Mutating a nanobody against the antirestriction protein KlcA

The target was the antirestriction protein KlcA from Xenorhabdus.

Target sequence: MLSGIEPITKKEIRYDRMLAFLPRHFGHYFMNAETYLYNWMDRYAEDYNGDSYSYYELSNQSILICPDSGYSLWSENGSSFKDLSPEQVGITATLFLLNHFIFKTYEQEPKMSEQFSQKYEGLMDYGAGLGQEIWTPIRALID

Starting nanobody, numbered sequentially along the chain: QVQLQESGGGLVQPGGSLRLSCAASGTTYGPIVMGWYRQAPGKERELVASIFRLGQTKYAESVEGRFTISRDNVKNTLYLQMNSLKPEDTAMYYCRDGIRGSWGQGTQVTVSS

The predicted pose of the binder on its target:
């Protein structure tokens, strides 16, 4: 952390408030968001067979959804990485989730699309701040 | 503030090809969605094609099959490959950041015998 630059922090959503997380951040798309996340993990996370998830709100108004376990990931751009941490998997999956809803809402719900875009860039800022060893695989998977 | 600079326009005969470029600067990760728009004399500006950072694209019906949008996320550069050009493609072509709404200054494409 550089002097004079505030780090982006994450706050885990308490167990008793977890049901409100997706509706708060995805509005009427909250079930689609849940379905997309599970389908994404099923397709791109090796040996995924369900998991528990932790939910975070970031100090820059973005979000992060992490599985409890780490996984090896691949993406359609041809990148793959073994044994990524739960946070690395979570950042990657959440970026793909947000991108999907930016695209889905772009033409008919531009205010929502802008809100998802702000979250997308905020999560990019968070991930980039974790250092190159952590960030480089994530960056490659989303290129 | 995102700055966008188009290049690659020019005069070309019908049936010819051109490739437009748009360099984006002033952003850490590049625009999430970028698009090409065009404005012919006496007409309103219209969408030609758009592309999202993770590869989703859309095209106007009038250019589908002839134009290809692409982007290089490392260089933060947007491209439009225009093939089988027709006189009705004559227009000023603009690059746009689709979320922030920034526009480039445009590059002229003229398709004429």

All structures here were modelled, and every statement about binding is a prediction from those models, not a measurement.

The first trial, F52L in the nanobody's CDR2, was predicted to diminish binding relative to the starting design, which served as the reference until a variant improved on it. F52 had rested against I102, F103 and Y106, a hydrophobic patch on a target helix. The leucine variant could not be placed reliably on the target. Leucine is nonpolar too, but its shorter, branched side chain may have covered the patch less well.

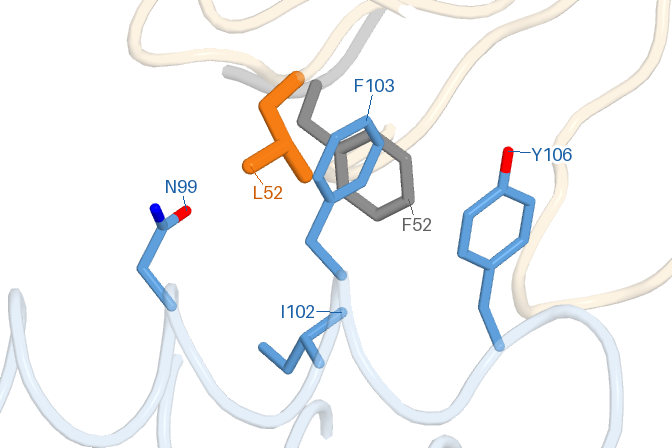
F52L beside target N99, I102, F103 and Y106, with the old side chain in gray, the new one in orange and target residues in blue. Throughout, dashed lines are the polar contacts of just the one model drawn; the description keeps to bonds found in a majority of the models.

In the second trial, Q56V, also in CDR2, was predicted to diminish binding. The glutamine had formed a hydrogen bond with target N99 and lain against target F103. With valine, the model settled on no dependable arrangement. Valine has neither glutamine's reach nor a polar tip, and either lack could have mattered.

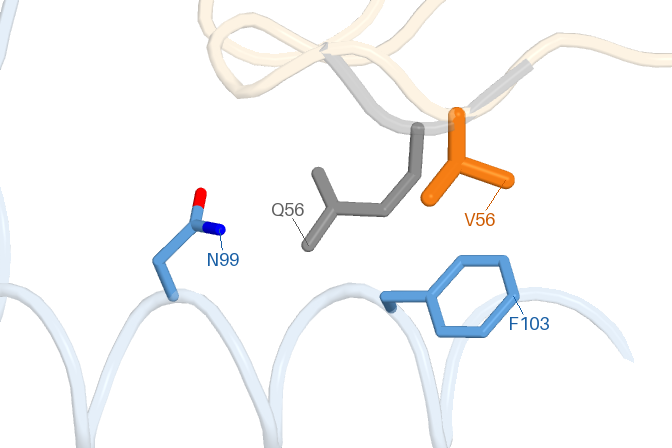
Q56V with target N99 and F103.

The third trial, F52M, left predicted binding about the same. Methionine kept the contacts with target I102 and F103 and exchanged Y106 for N99. Elsewhere, binder S50 gained a hydrogen bond to target Y106, and binder R53 left the like-charged target R139 for a salt bridge with E121. Against this, binder K58 no longer nestled against target E107, and binder G98 lost its backbone hydrogen bond to Y106. Gains and losses apparently balanced, and the reference stood.

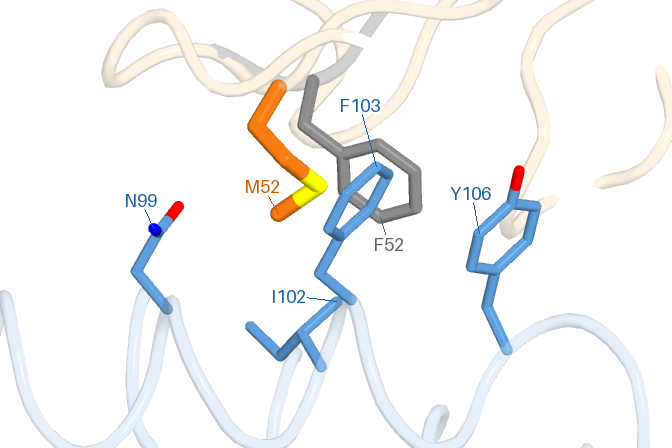
F52M with target N99, I102, F103 and Y106.

G98L, in CDR3, was the fourth trial and was predicted to diminish binding. The glycine backbone had made a hydrogen bond to target Y106, whereas the variant had no trustworthy placement. Glycine allows close approach and unusual backbone angles, so a leucine may have crowded the site or reshaped the loop.

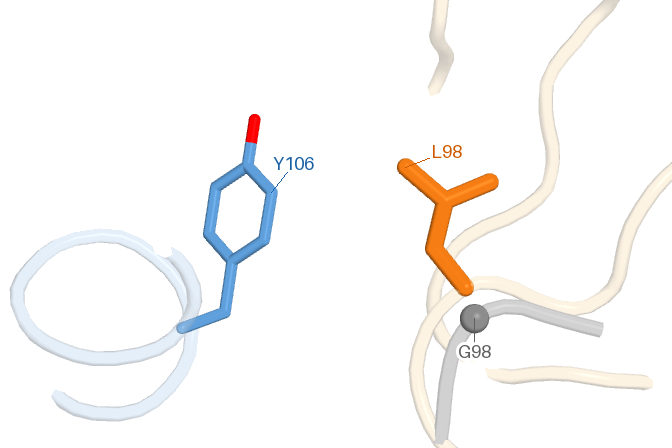
G98L with target Y106.

The fifth trial combined L54E in CDR2 with I99T in CDR3 and was predicted to diminish binding sharply. Binder L54 had touched target F96, N99 and I142, while binder I99 had touched target Y106 and S117. The modelled complex became uncertain. Both mutations put polar groups where hydrocarbon had met the target, and burying a glutamate is especially costly, but their effects could not be separated.

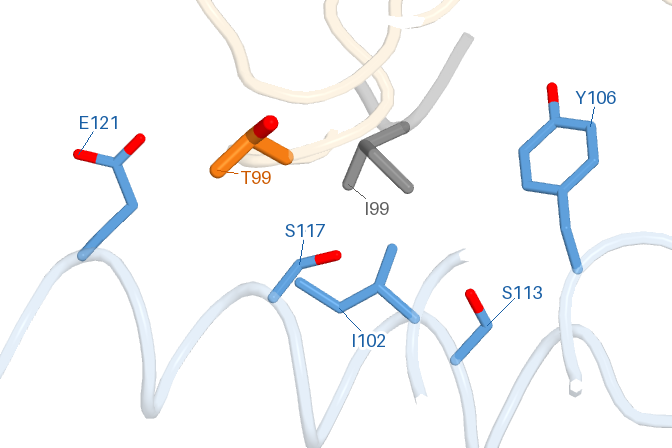
I99T with target I102, Y106, S113, S117 and E121.

With F52W, the sixth trial, predicted binding was essentially unchanged. Tryptophan met the same target residues as phenylalanine: I102, F103 and Y106. The patch seemed to accommodate a larger ring system without rewarding it, and F52 was retained.

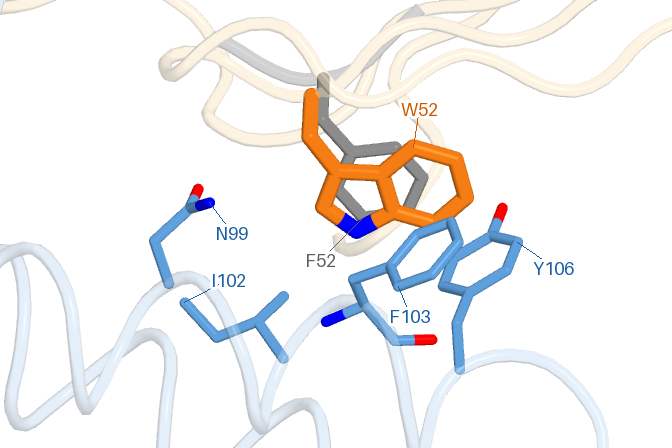
F52W with target N99, I102, F103 and Y106.

The seventh trial, R53S in CDR2, made little difference to predicted binding. The arginine had leaned on target Y120 while lying near the positive charge of target R139. Serine gave up both and formed a hydrogen bond with target N99. That bond and the relief of repulsion may simply have offset the lost packing. The reference kept R53.

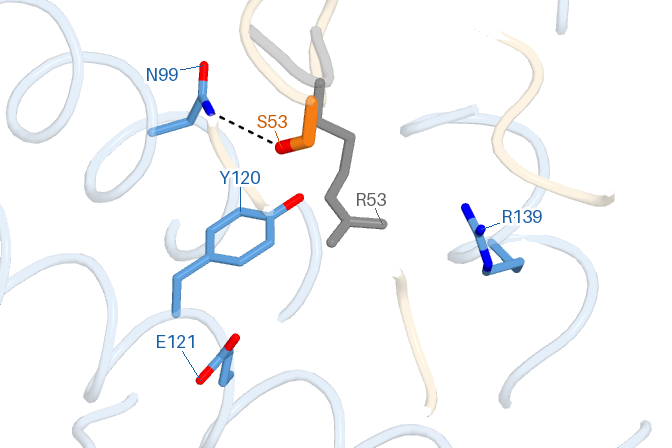
R53S with target N99, Y120, E121 and R139.

In the eighth trial, Y29S in CDR1 together with F52L was predicted to diminish binding greatly. Binder Y29 had lain against target M124 and D125 and formed a hydrogen bond with the aspartate, while F52 had covered the target's hydrophobic patch. No reliable complex emerged. Because F52L alone had been less damaging, Y29S probably added to the loss, perhaps because serine was too short to reach those partners.

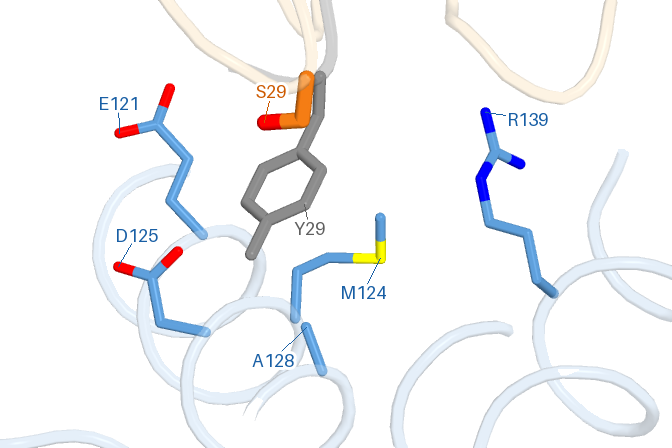
Y29S with target E121, M124, D125, A128 and R139.

The ninth trial, Y29H, was predicted to boost binding. Histidine preserved the contact with target M124 and the hydrogen bond to D125, though it made less contact with the aspartate otherwise. Binder N73, in the framework, came to touch target D143, and binder R100 lost its salt bridge with target E121. A compact polar ring may have fitted better, but these contacts did not clearly explain the gain. This variant became the reference.

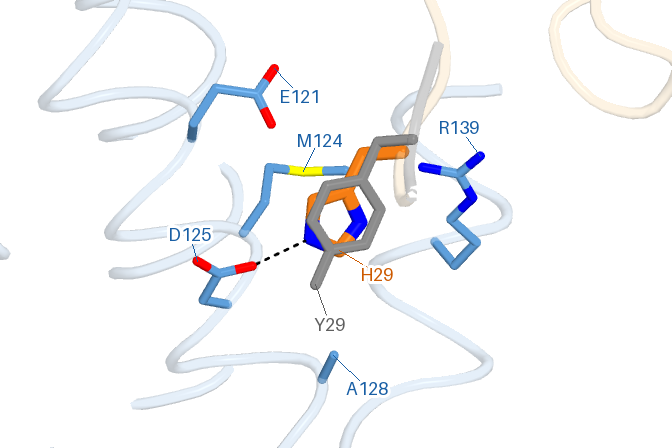
Y29H with target E121, M124, D125, A128 and R139.

H29R followed in the tenth trial and was predicted to diminish binding severely. The histidine had engaged target M124 and D125, but the arginine variant could not be positioned with any certainty. Although arginine can pair with aspartate, its long, flexible chain may have been a poor substitute for a ring. A complementary charge was evidently not enough.

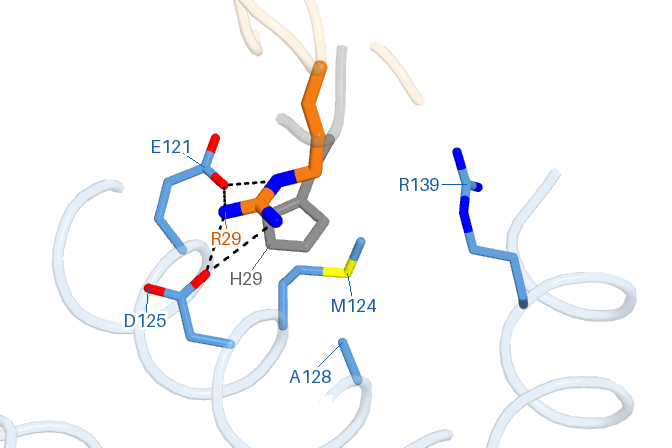
H29R with target E121, M124, D125, A128 and R139.

For the eleventh trial, F52Y, the prediction was greatly diminished binding. Phenylalanine's contacts with target I102, F103 and Y106 gave way to an uncertain model. Bulk alone was an unlikely cause, since tryptophan had been tolerated in the starting design. More plausibly, the hydroxyl at the ring's tip pointed into nonpolar surroundings without a partner.

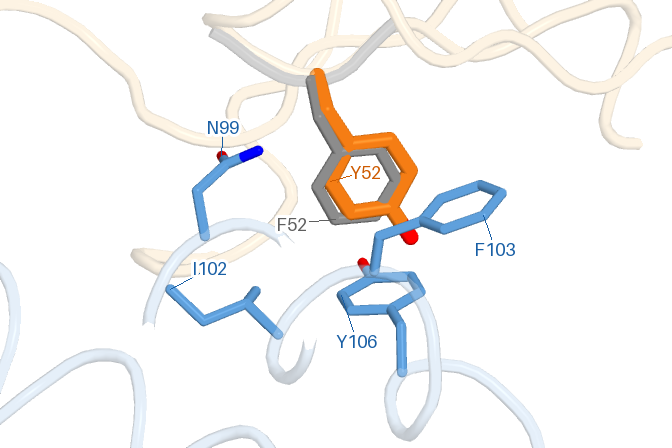
F52Y with target N99, I102, F103 and Y106.

The twelfth trial, I32P in CDR1, was predicted to diminish binding by a wide margin. The isoleucine had reached across target I102, S117, Y120 and E121, and the proline variant found no convincing position. Proline offers less reach and constrains the backbone, so it may have both emptied this site and distorted the loop.

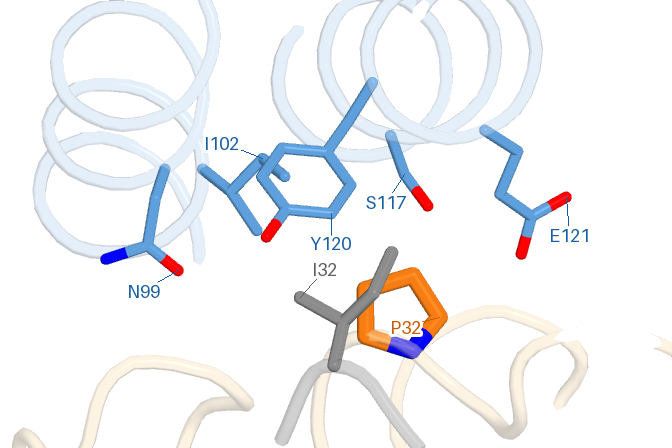
I32P with target N99, I102, S117, Y120 and E121.

Q56Y, the thirteenth trial, was predicted to boost binding. Tyrosine kept glutamine's contact with target F103 and, in place of the hydrogen bond to N99, both touched and hydrogen-bonded to target H100. Nearby, binder L54 gained contacts with target L95 and Y120 and a backbone hydrogen bond to N99. Taken with the valine result, this suggested that position 56 benefited from reach and a polar tip, with a ring adding useful surface. The new reference carried H29 and Y56.

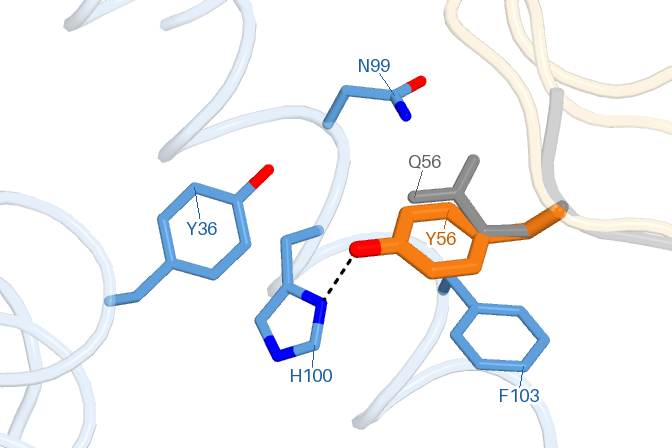
Q56Y with target Y36, N99, H100 and F103.

The fourteenth trial paired H29Y with L54F and was predicted to diminish binding sharply. In the reference, H29 engaged target M124 and D125, and L54 sat among target L95, F96, N99, Y120 and I142. The double mutant yielded no dependable complex. Restoring tyrosine undid an earlier gain, and phenylalanine may have been too bulky for the leucine's site, but neither mutation was tested alone in this background.

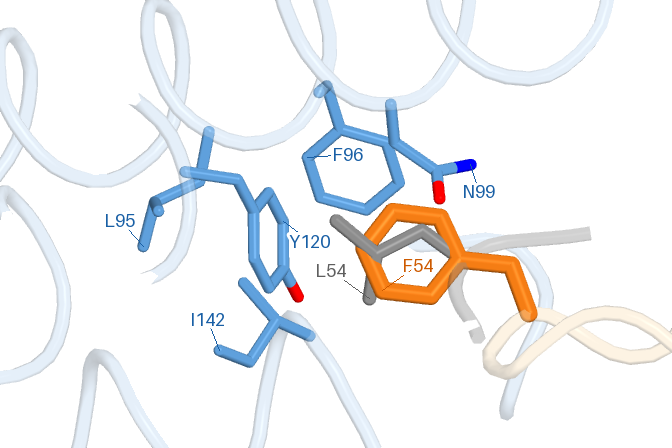
L54F with target L95, F96, N99, Y120 and I142.

In the fifteenth trial, S50R and L54I, both in CDR2, were together predicted to boost binding. S50 had made no consistent contact, whereas arginine reached target Y106 and formed a salt bridge with E107. Isoleucine lost leucine's contact with target L95 but retained F96, N99, Y120 and I142, along with the backbone hydrogen bond to N99. Binder V74 also lost a contact with target D143. The added salt bridge offered a plausible explanation, although the gain could be assigned only to the pair. Both mutations were carried forward.

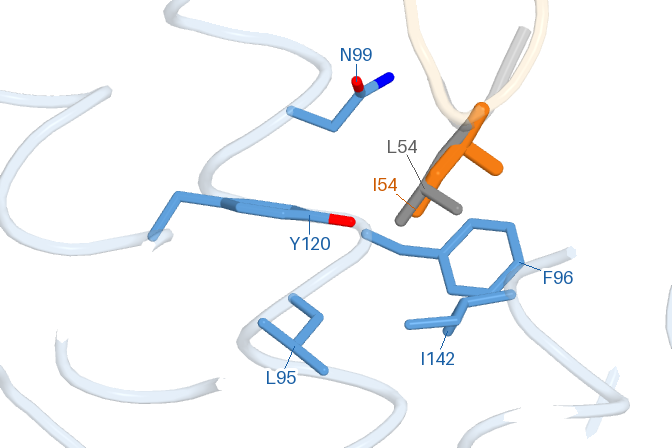
L54I with target L95, F96, N99, Y120 and I142.

That variant was the best overall. With Y29H, S50R, L54I and Q56Y, it was predicted to bind far better than the starting design, and its interface was modelled with confidence.

Final nanobody: QVQLQESGGGLVQPGGSLRLSCAASGTTHGPIVMGWYRQAPGKERELVARIFRIGYTKYAESVEGRFTISRDNVKNTLYLQMNSLKPEDTAMYYCRDGIRGSWGQGTQVTVSS

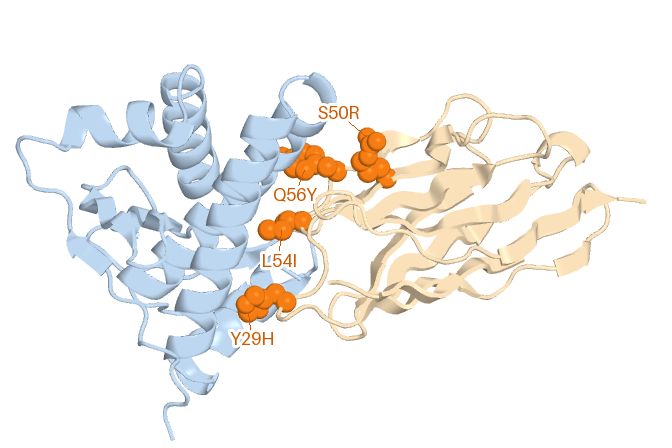
The final complex, with the target in pale blue, the binder in pale orange and the side chains that differ from the start as orange spheres.

The predictions favored a binder that covered the target's nonpolar helical surface with well-fitted side chains. Binder position 52, against target I102, F103 and Y106, accepted phenylalanine, tryptophan or methionine. Position 54, near target F96, Y120 and I142, held leucine or isoleucine in every favored design. Binder I32, V33 and I99 supplied further packing, and G98 offered its backbone to target Y106.

Around this core, the predictions favored polar groups able to reach a partner: histidine at binder position 29 for target D125, tyrosine at 56 for target H100, and, in the best design, R50 alongside K58 for target E107. Position 53 tolerated either arginine or serine.

They disfavored leucine or tyrosine at 52, valine at 56, arginine at 29, proline at 32 and leucine at 98. Serine at 29, glutamate or phenylalanine at 54 and threonine at 99 also warranted caution, though each appeared only in a double mutant.